# Reshaping a minibinder for a Clostridium XRE family regulator

The surface this binder covers lies mainly along two helices at the C-terminal end of an XRE family transcriptional regulator from an unclassified Clostridium. Leucines, isoleucines and alanines sit there among charged side chains. The binder has 90 residues and three helices.

Target sequence: MEYMNDYDPKMIGKRIKETAQSRGYTAEKLAEITGNGIHTINRIYQGTSISTEYICQLSQVLGVSTDYLLLGKKDRMEEKPSREEIFQILGGLDDTKLIKLAGAAKILYDIA

Starting binder, which is also the first lead: SPPSPLAAVLIDQIIDRLLYIIDKLVNNGLPEAAYRLAEFVLDLLMQDDPEAGLSEAEKEQQKEAARQLYRALLRYINWAVREYRRRMGQ

In silico complex, binder last:
């Protein structure tokens, strides 16, 4: 590589905002999901409160790579989860949560 | 350890129905609704179930499983959106 890309917090904040908007998240909803205050989300969007902790958290919440958020690299698409992976994750829920989720899924499926 | 036969049936039904709904929403040009579905699932599973009698450590484990499912659903939706756009020539 010729050199590392420059750190650009304004572009990081812009990519976070654009990704959240493409998923239909308001700043208020993103704050709720991440456990942050809305003022923190707005500062992140402006590039004035970028931290490694926030980048890791937002990568997870928004389903995009840290390389995309930090550097704008889209050289890799998120891989589709396998049915087995989803099965194993659901296997970690107790019966009460499985019953609730199964009921909700059935209702939504019936009106889809 | 493997889930009970009843839990396995519920899990299969959950997967079939959620992925069908997501596919239908995305393929009808409504990907934002699919992301709202993932969020709804997370919110549902993050609620306390006092009747379940779980310890605080078990409750935290349940919350982590809920977050893992949410992230898996996001990955599925992201893939479905990419495939939809590829088929539509975008």
């Amino acid at each position: 590589m010729e050199y590392m890309n420059d750190y650009d917090p304004k572009m990081i904040g812009k990519r976070i905002k654009e990704t959240a908007q493409s998923r239909g998240y308001t700043a208020e909803k993103l704050a709720e999901i991440t456990g942050n205050g809305i003022h923190t989300i707005n500062r992140i969007y402006q590039g004035t409160s970028i931290s490694t902790e926030y980048i890791c958290q937002l990568s997870q919440v928004l389903g995009v790579s840290t390389d995309y958020l930090l550097l704008g690299k889209k050289d890799r698409m998120e891989e589709k989860p396998s049915r087995e992976e989803i099965f194993q994750i659901l296997g970690g829920l107790d019966d009460t949560k499985l019953i609730k989720l199964a009921g909700a899924a059935k209702i939504l499926y019936d009106i889809a | 350890s493997p889930p009970s036969p009843l839990a396995a049936v519920l899990i299969d039904q959950i997967i079939d129905r959620l992925l069908y709904i997501i596919d239908k929403l995305v393929n009808n040009g409504l990907p934002e609704a699919a992301y709202r579905l993932a969020e709804f699932v997370l919110d549902l599973l993050m609620q306390d179930d006092p009747e379940a009698g779980l310890s605080e450590a078990e409750k935290e484990q349940q919350k982590e499983a809920a977050r893992q499912l949410y992230r898996a659903l996001l990955r599925y939706i992201n893939w479905a959106v990419r495939e939809y756009r590829r088929r539509m020539g975008q």

All structures and binding outcomes here are computed rather than measured.

## I14->Y and L44->V

The way I see it, I14->Y with L44->V is a predicted loss for binding. In binder helix 1, I14 nestles among target L90, L98, L101 and A102, while tyrosine keeps only A102. In helix 2, the shorter V44 loses target L101. Both substitutions thin the hydrophobic packing, so either could be responsible.

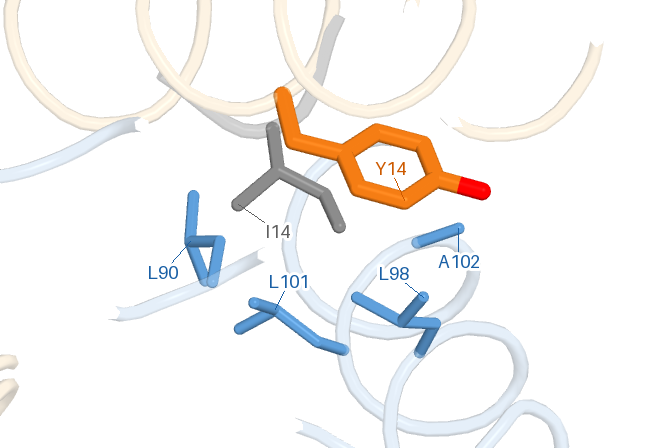
I14->Y, with the old side chain gray, the new one orange, and target L90, L98, L101 and A102 blue. Here and below, any dashes link polar atoms that lie close in one sampled model; the discussion ignores those that don't recur across predictions.

## I14->H, E39->L, L44->R and A72->L

With I14->H, E39->L, L44->R and A72->L present, the binder's hold is predicted to loosen sharply. Histidine also keeps only target A102, and arginine gives up leucine's packing against target K100 and L101. Binder L39 loses a salt bridge to target K29. Although L72 gains contacts, polar groups at 14 and 44 probably cost more.

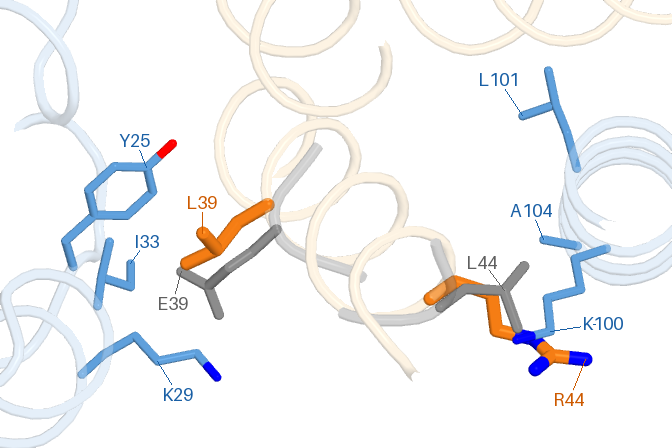
E39->L and L44->R with target Y25, K29, I33, K100, L101 and A104.

## I15->E, Y20->E, Y35->G and L69->F

For I15->E, Y20->E, Y35->G and L69->F, the predicted direction of binding is flat. Binder E15 trades target F87 and L90 for a salt bridge to R83, E20 hydrogen-bonds to target Y109, and G35 loses target R23. Binder F69 reaches beyond target L90 to I86 and L101. Gains and losses may cancel.

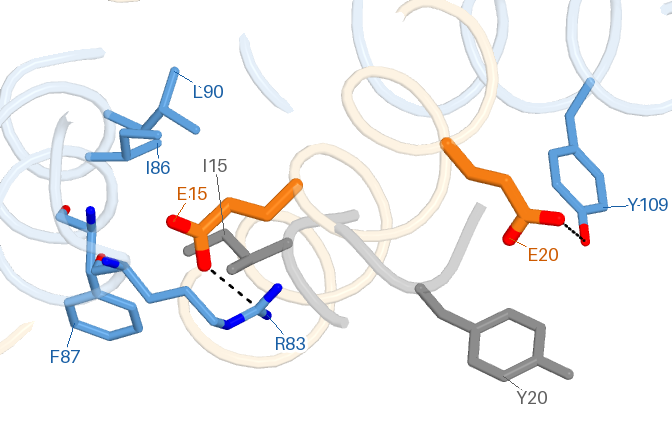
I15->E and Y20->E with target R83, I86, F87, L90 and Y109.

## A8->Y and Y20->M

I read A8->Y with Y20->M as a non-event for predicted binding. On helix 1, the new tyrosine rests against target F87, which alanine only grazes, and methionine preserves the contact with target Y109. Covering more of F87 brings no evident reward in this pairing.

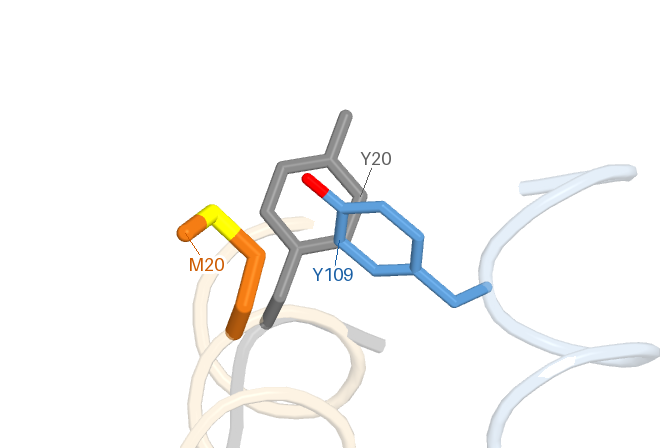
Y20->M beside target Y109.

## P3->M, I21->Y, A52->E and L54->Y

Given P3->M, I21->Y, A52->E and L54->Y, the modelled grip holds steady. Binder M3 still meets target F87, while Y21 keeps target L108 and exchanges Y109 for A112. In the binder loop after helix 2, Y54 adds a hydrogen bond to target D94 and E52 finds no lasting partner.

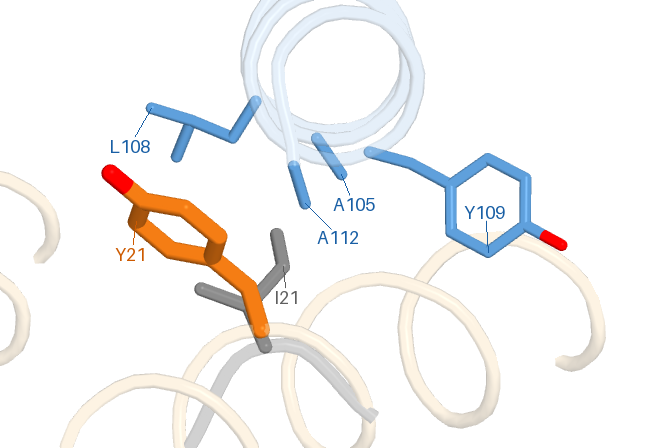
I21->Y with target A105, L108, Y109 and A112.

## E39->Y, L45->M, Q68->M and R75->F

The summary for E39->Y, L45->M, Q68->M and R75->F: no real shift in predicted binding. The aromatic replacements remove salt bridges to target K29 and E85. Binder M45 retains target K97 and L101 but loses L93, and M68 stays against target I89. The two bridges seem dispensable, though a new one from binder E51 to target K100 may compensate.

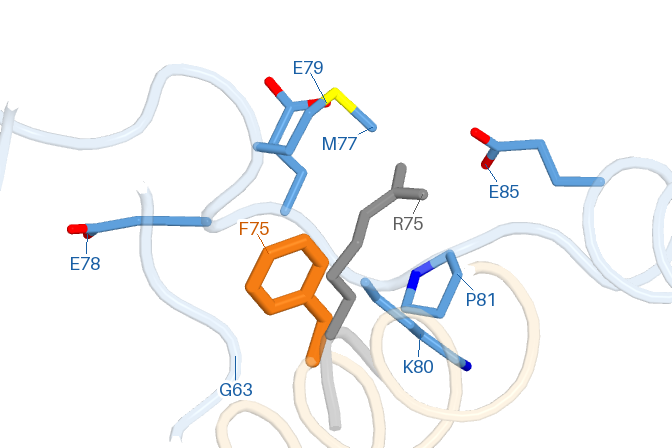
R75->F near target E79, K80, P81 and E85.

## Y20->H and A72->K

As I see it, Y20->H with A72->K leaves predicted binding where it is. Histidine lies against target Y109, as tyrosine does. On helix 3, lysine is long enough to touch target I89 and pair with E85. Exposed salt bridges compete with water, which may explain the lack of benefit.

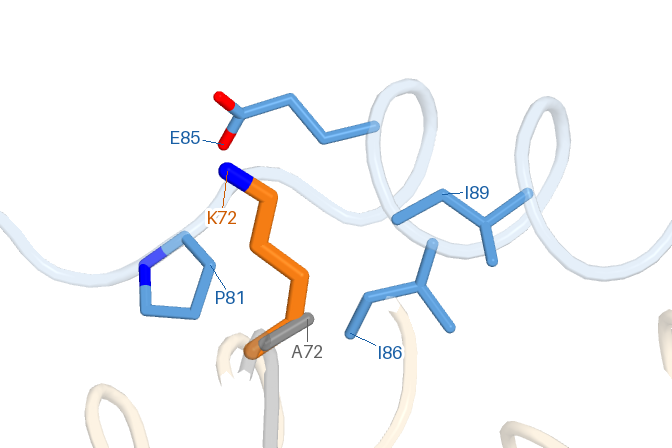
A72->K with target P81, E85, I86 and I89.

## K24->F and Q47->E

With K24->F and Q47->E in place, the binder is expected to hold on about as well as before. Phenylalanine still touches target A112 but cannot hydrogen-bond to its backbone. In the binder loop, glutamate turns a hydrogen bond with target K100 into a salt bridge. Both positions keep their partners.

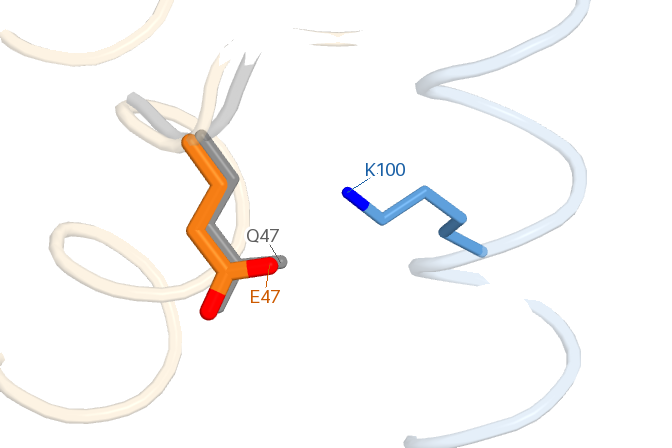
Q47->E beside target K100.

## A7->W, I15->D, Q62->L and R71->Y

For A7->W, I15->D, Q62->L and R71->Y, predicted binding heads downward. Binder D15 pairs with target R83 but abandons F87 and L90. On helix 3, L62 cannot make glutamine's hydrogen bonds to the target backbone at G92 and D94, and Y71 loses one to target Q60.

Bulky W7 reaches target D95 and I99, while binder L10 loses target L98 and I99. Since the earlier mutant carrying I15->E is tolerated, an acid at 15 may not be the whole explanation.

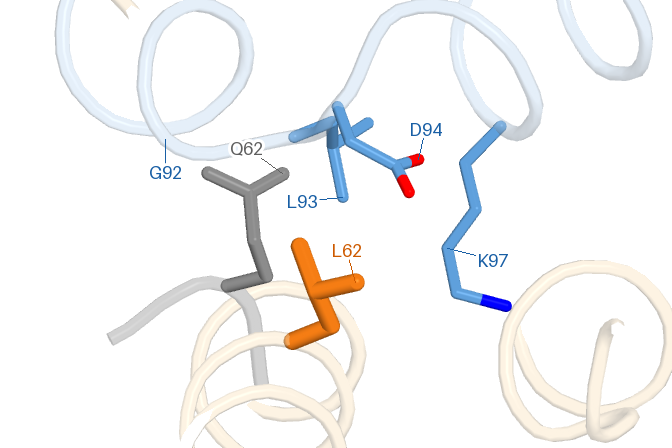
Q62->L with target G92, L93, D94 and K97.

## A8->R, R17->D, A65->I and L69->F

To my eye, A8->R, R17->D, A65->I and L69->F add up to no change in computed binding. Binder I65 adds target I89 and G92, F69 again spans target I86, L90 and L101, and R8 meets target F87. The shorter D17 loses target K106. The contacts do not explain why the extra packing brings no gain.

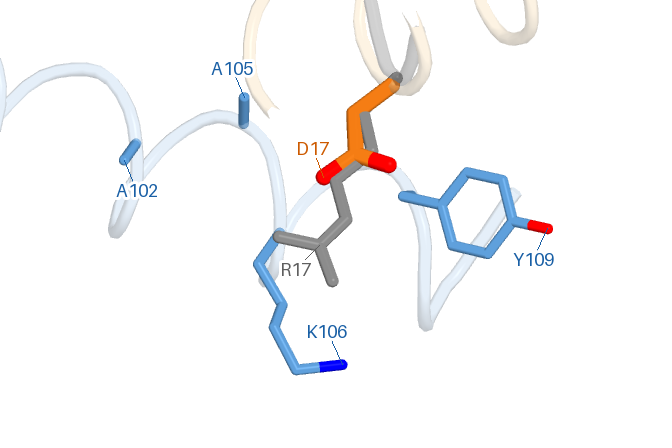
R17->D with target A102, A105, K106 and Y109.

## D43->Q and L54->D

When D43->Q and L54->D are present, the predicted hold stays much the same. Glutamine drops a salt bridge from helix 2 to target K29, and the new loop aspartate sits near the like-charged target D94. Both look unfavorable, so these sites probably contribute little.

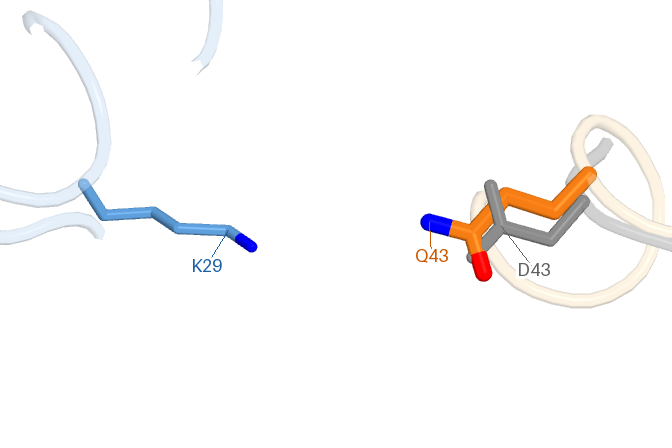
D43->Q beside target K29.

## A65->T and L69->F

The summary for A65->T with L69->F: predicted binding moves upward. On helix 3, threonine keeps alanine's contact with target L93 and adds I89 and G92. One turn along, phenylalanine covers target I86, L90 and L101, where leucine meets only L90.

The pair plausibly fills a hydrophobic space between the target helices. F69 also appears in two neutral mutants, so it cannot take sole credit. This mutant becomes the current lead, and both substitutions carry forward.

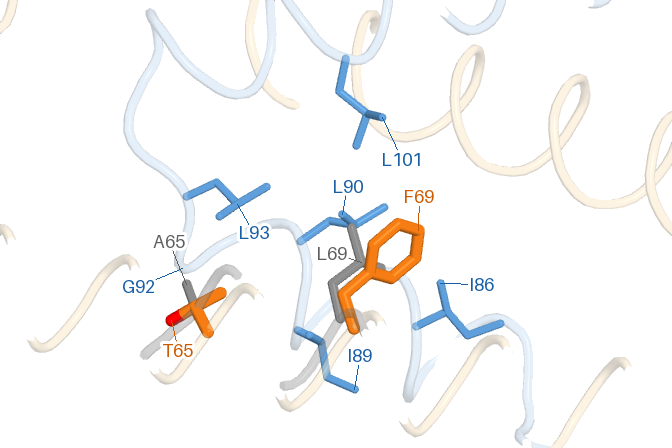
L69->F and A65->T with target I86, I89, L90, G92, L93 and L101.

## E39->T, F40->E, D49->A and R75->K

I count E39->T, F40->E, D49->A and R75->K as a predicted loss for binding against the current lead. Glutamate at 40 gives up the ring's hydrophobic contact with target A104 and L108. Binder A49 loses salt bridges to target K97 and K100, while T39 and K75 lose those to target K29 and E85. An earlier mutant sheds the latter two harmlessly, which casts suspicion on positions 40 and 49.

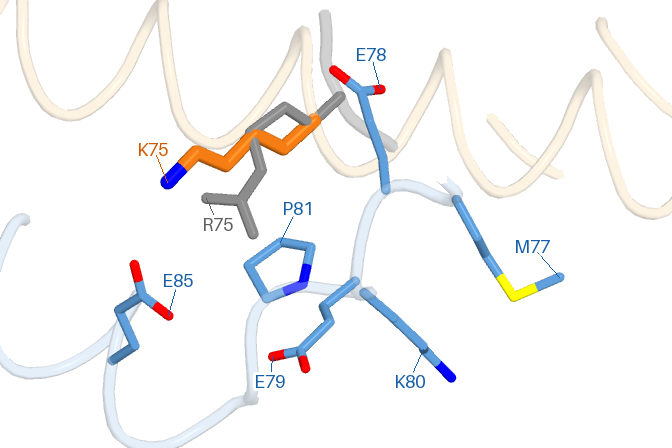
R75->K with target M77, E79, P81 and E85.

## L10->V and Y20->I

With L10->V and Y20->I, the binder's grip is expected to stay level. Valine falls away from target I99 and only brushes L98 and A102, so some trimming here seems tolerable. Isoleucine keeps target Y109, like every other residue tried at binder position 20.

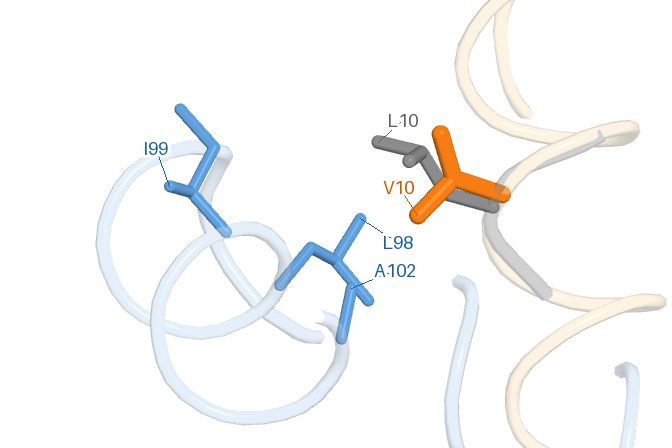
L10->V with target L98, I99 and A102.

## I14->K and E32->R

For I14->K with E32->R, the predicted direction of binding is steeply downward. Lysine loses target L90, L98 and L101, while R32 on helix 2 gains a hydrogen bond to the backbone of target Q21. Tyrosine, histidine and lysine at 14 all lose the same three leucines. None is tested alone, but the pattern suggests a pocket suited to a compact, nonpolar side chain.

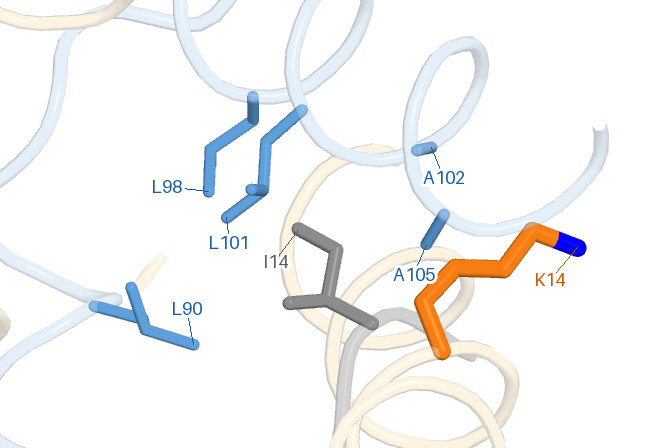
I14->K with target L90, L98, L101, A102 and A105.

## A7->G, D43->N, K63->R and V81->I

The way I see it, A7->G, D43->N, K63->R and V81->I together are a predicted gain for binding. Like alanine, G7 only skims target D95 and L98. Binder N43 loses the bridge to target K29, and R63 and I81 make no lasting target contact. Binder S4 gains a hydrogen bond to target D95, perhaps helped by the nearby glycine, but the contacts offer no firm explanation. All four substitutions join the current lead.

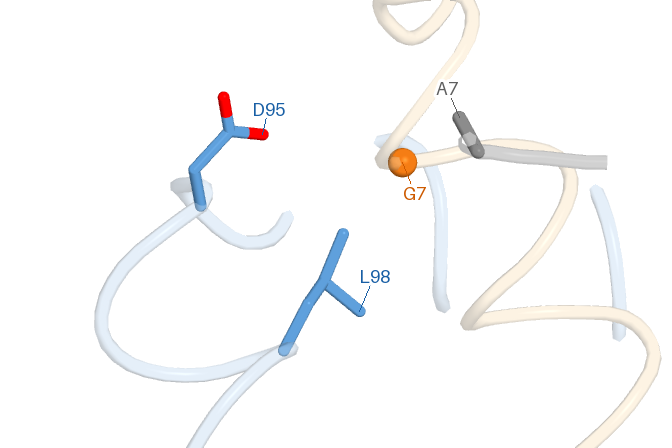
A7->G with target D95 and L98.

## The design with A7->G, D43->N, K63->R, A65->T, L69->F and V81->I

This lead is the best design overall. It is predicted to bind far better than the start, with a confidently modelled interface.

Final sequence: SPPSPLGAVLIDQIIDRLLYIIDKLVNNGLPEAAYRLAEFVLNLLMQDDPEAGLSEAEKEQQRETARQFYRALLRYINWAIREYRRRMGQ

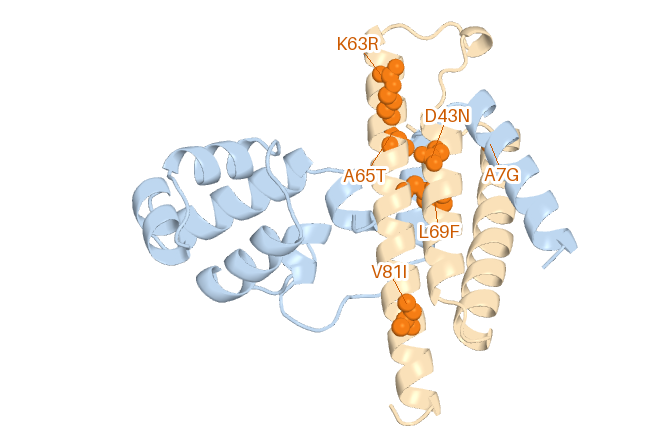
The whole final complex, with the target pale blue, the binder pale orange and side chains that differ from the start as orange spheres.

## What this target wants

The predictions favor a hydrophobic core against target I86, L90, L98 and L101. On the binder, that means isoleucine at 14 and threonine at 65 paired with phenylalanine at 69. Nonpolar I15, F40 and L44 look worth keeping, as do an acid at 49 for target K97 and K100 and a glutamine at 62 for the target backbone. All of this is inferred from combined substitutions.

Binder position 20 accepts varied chemistry, and salt bridges to target K29 and E85 appear optional. The favored design keeps position 7 small. The main things to avoid are polar or charged side chains at 14, and combinations that strip away the packing at 40 or 44.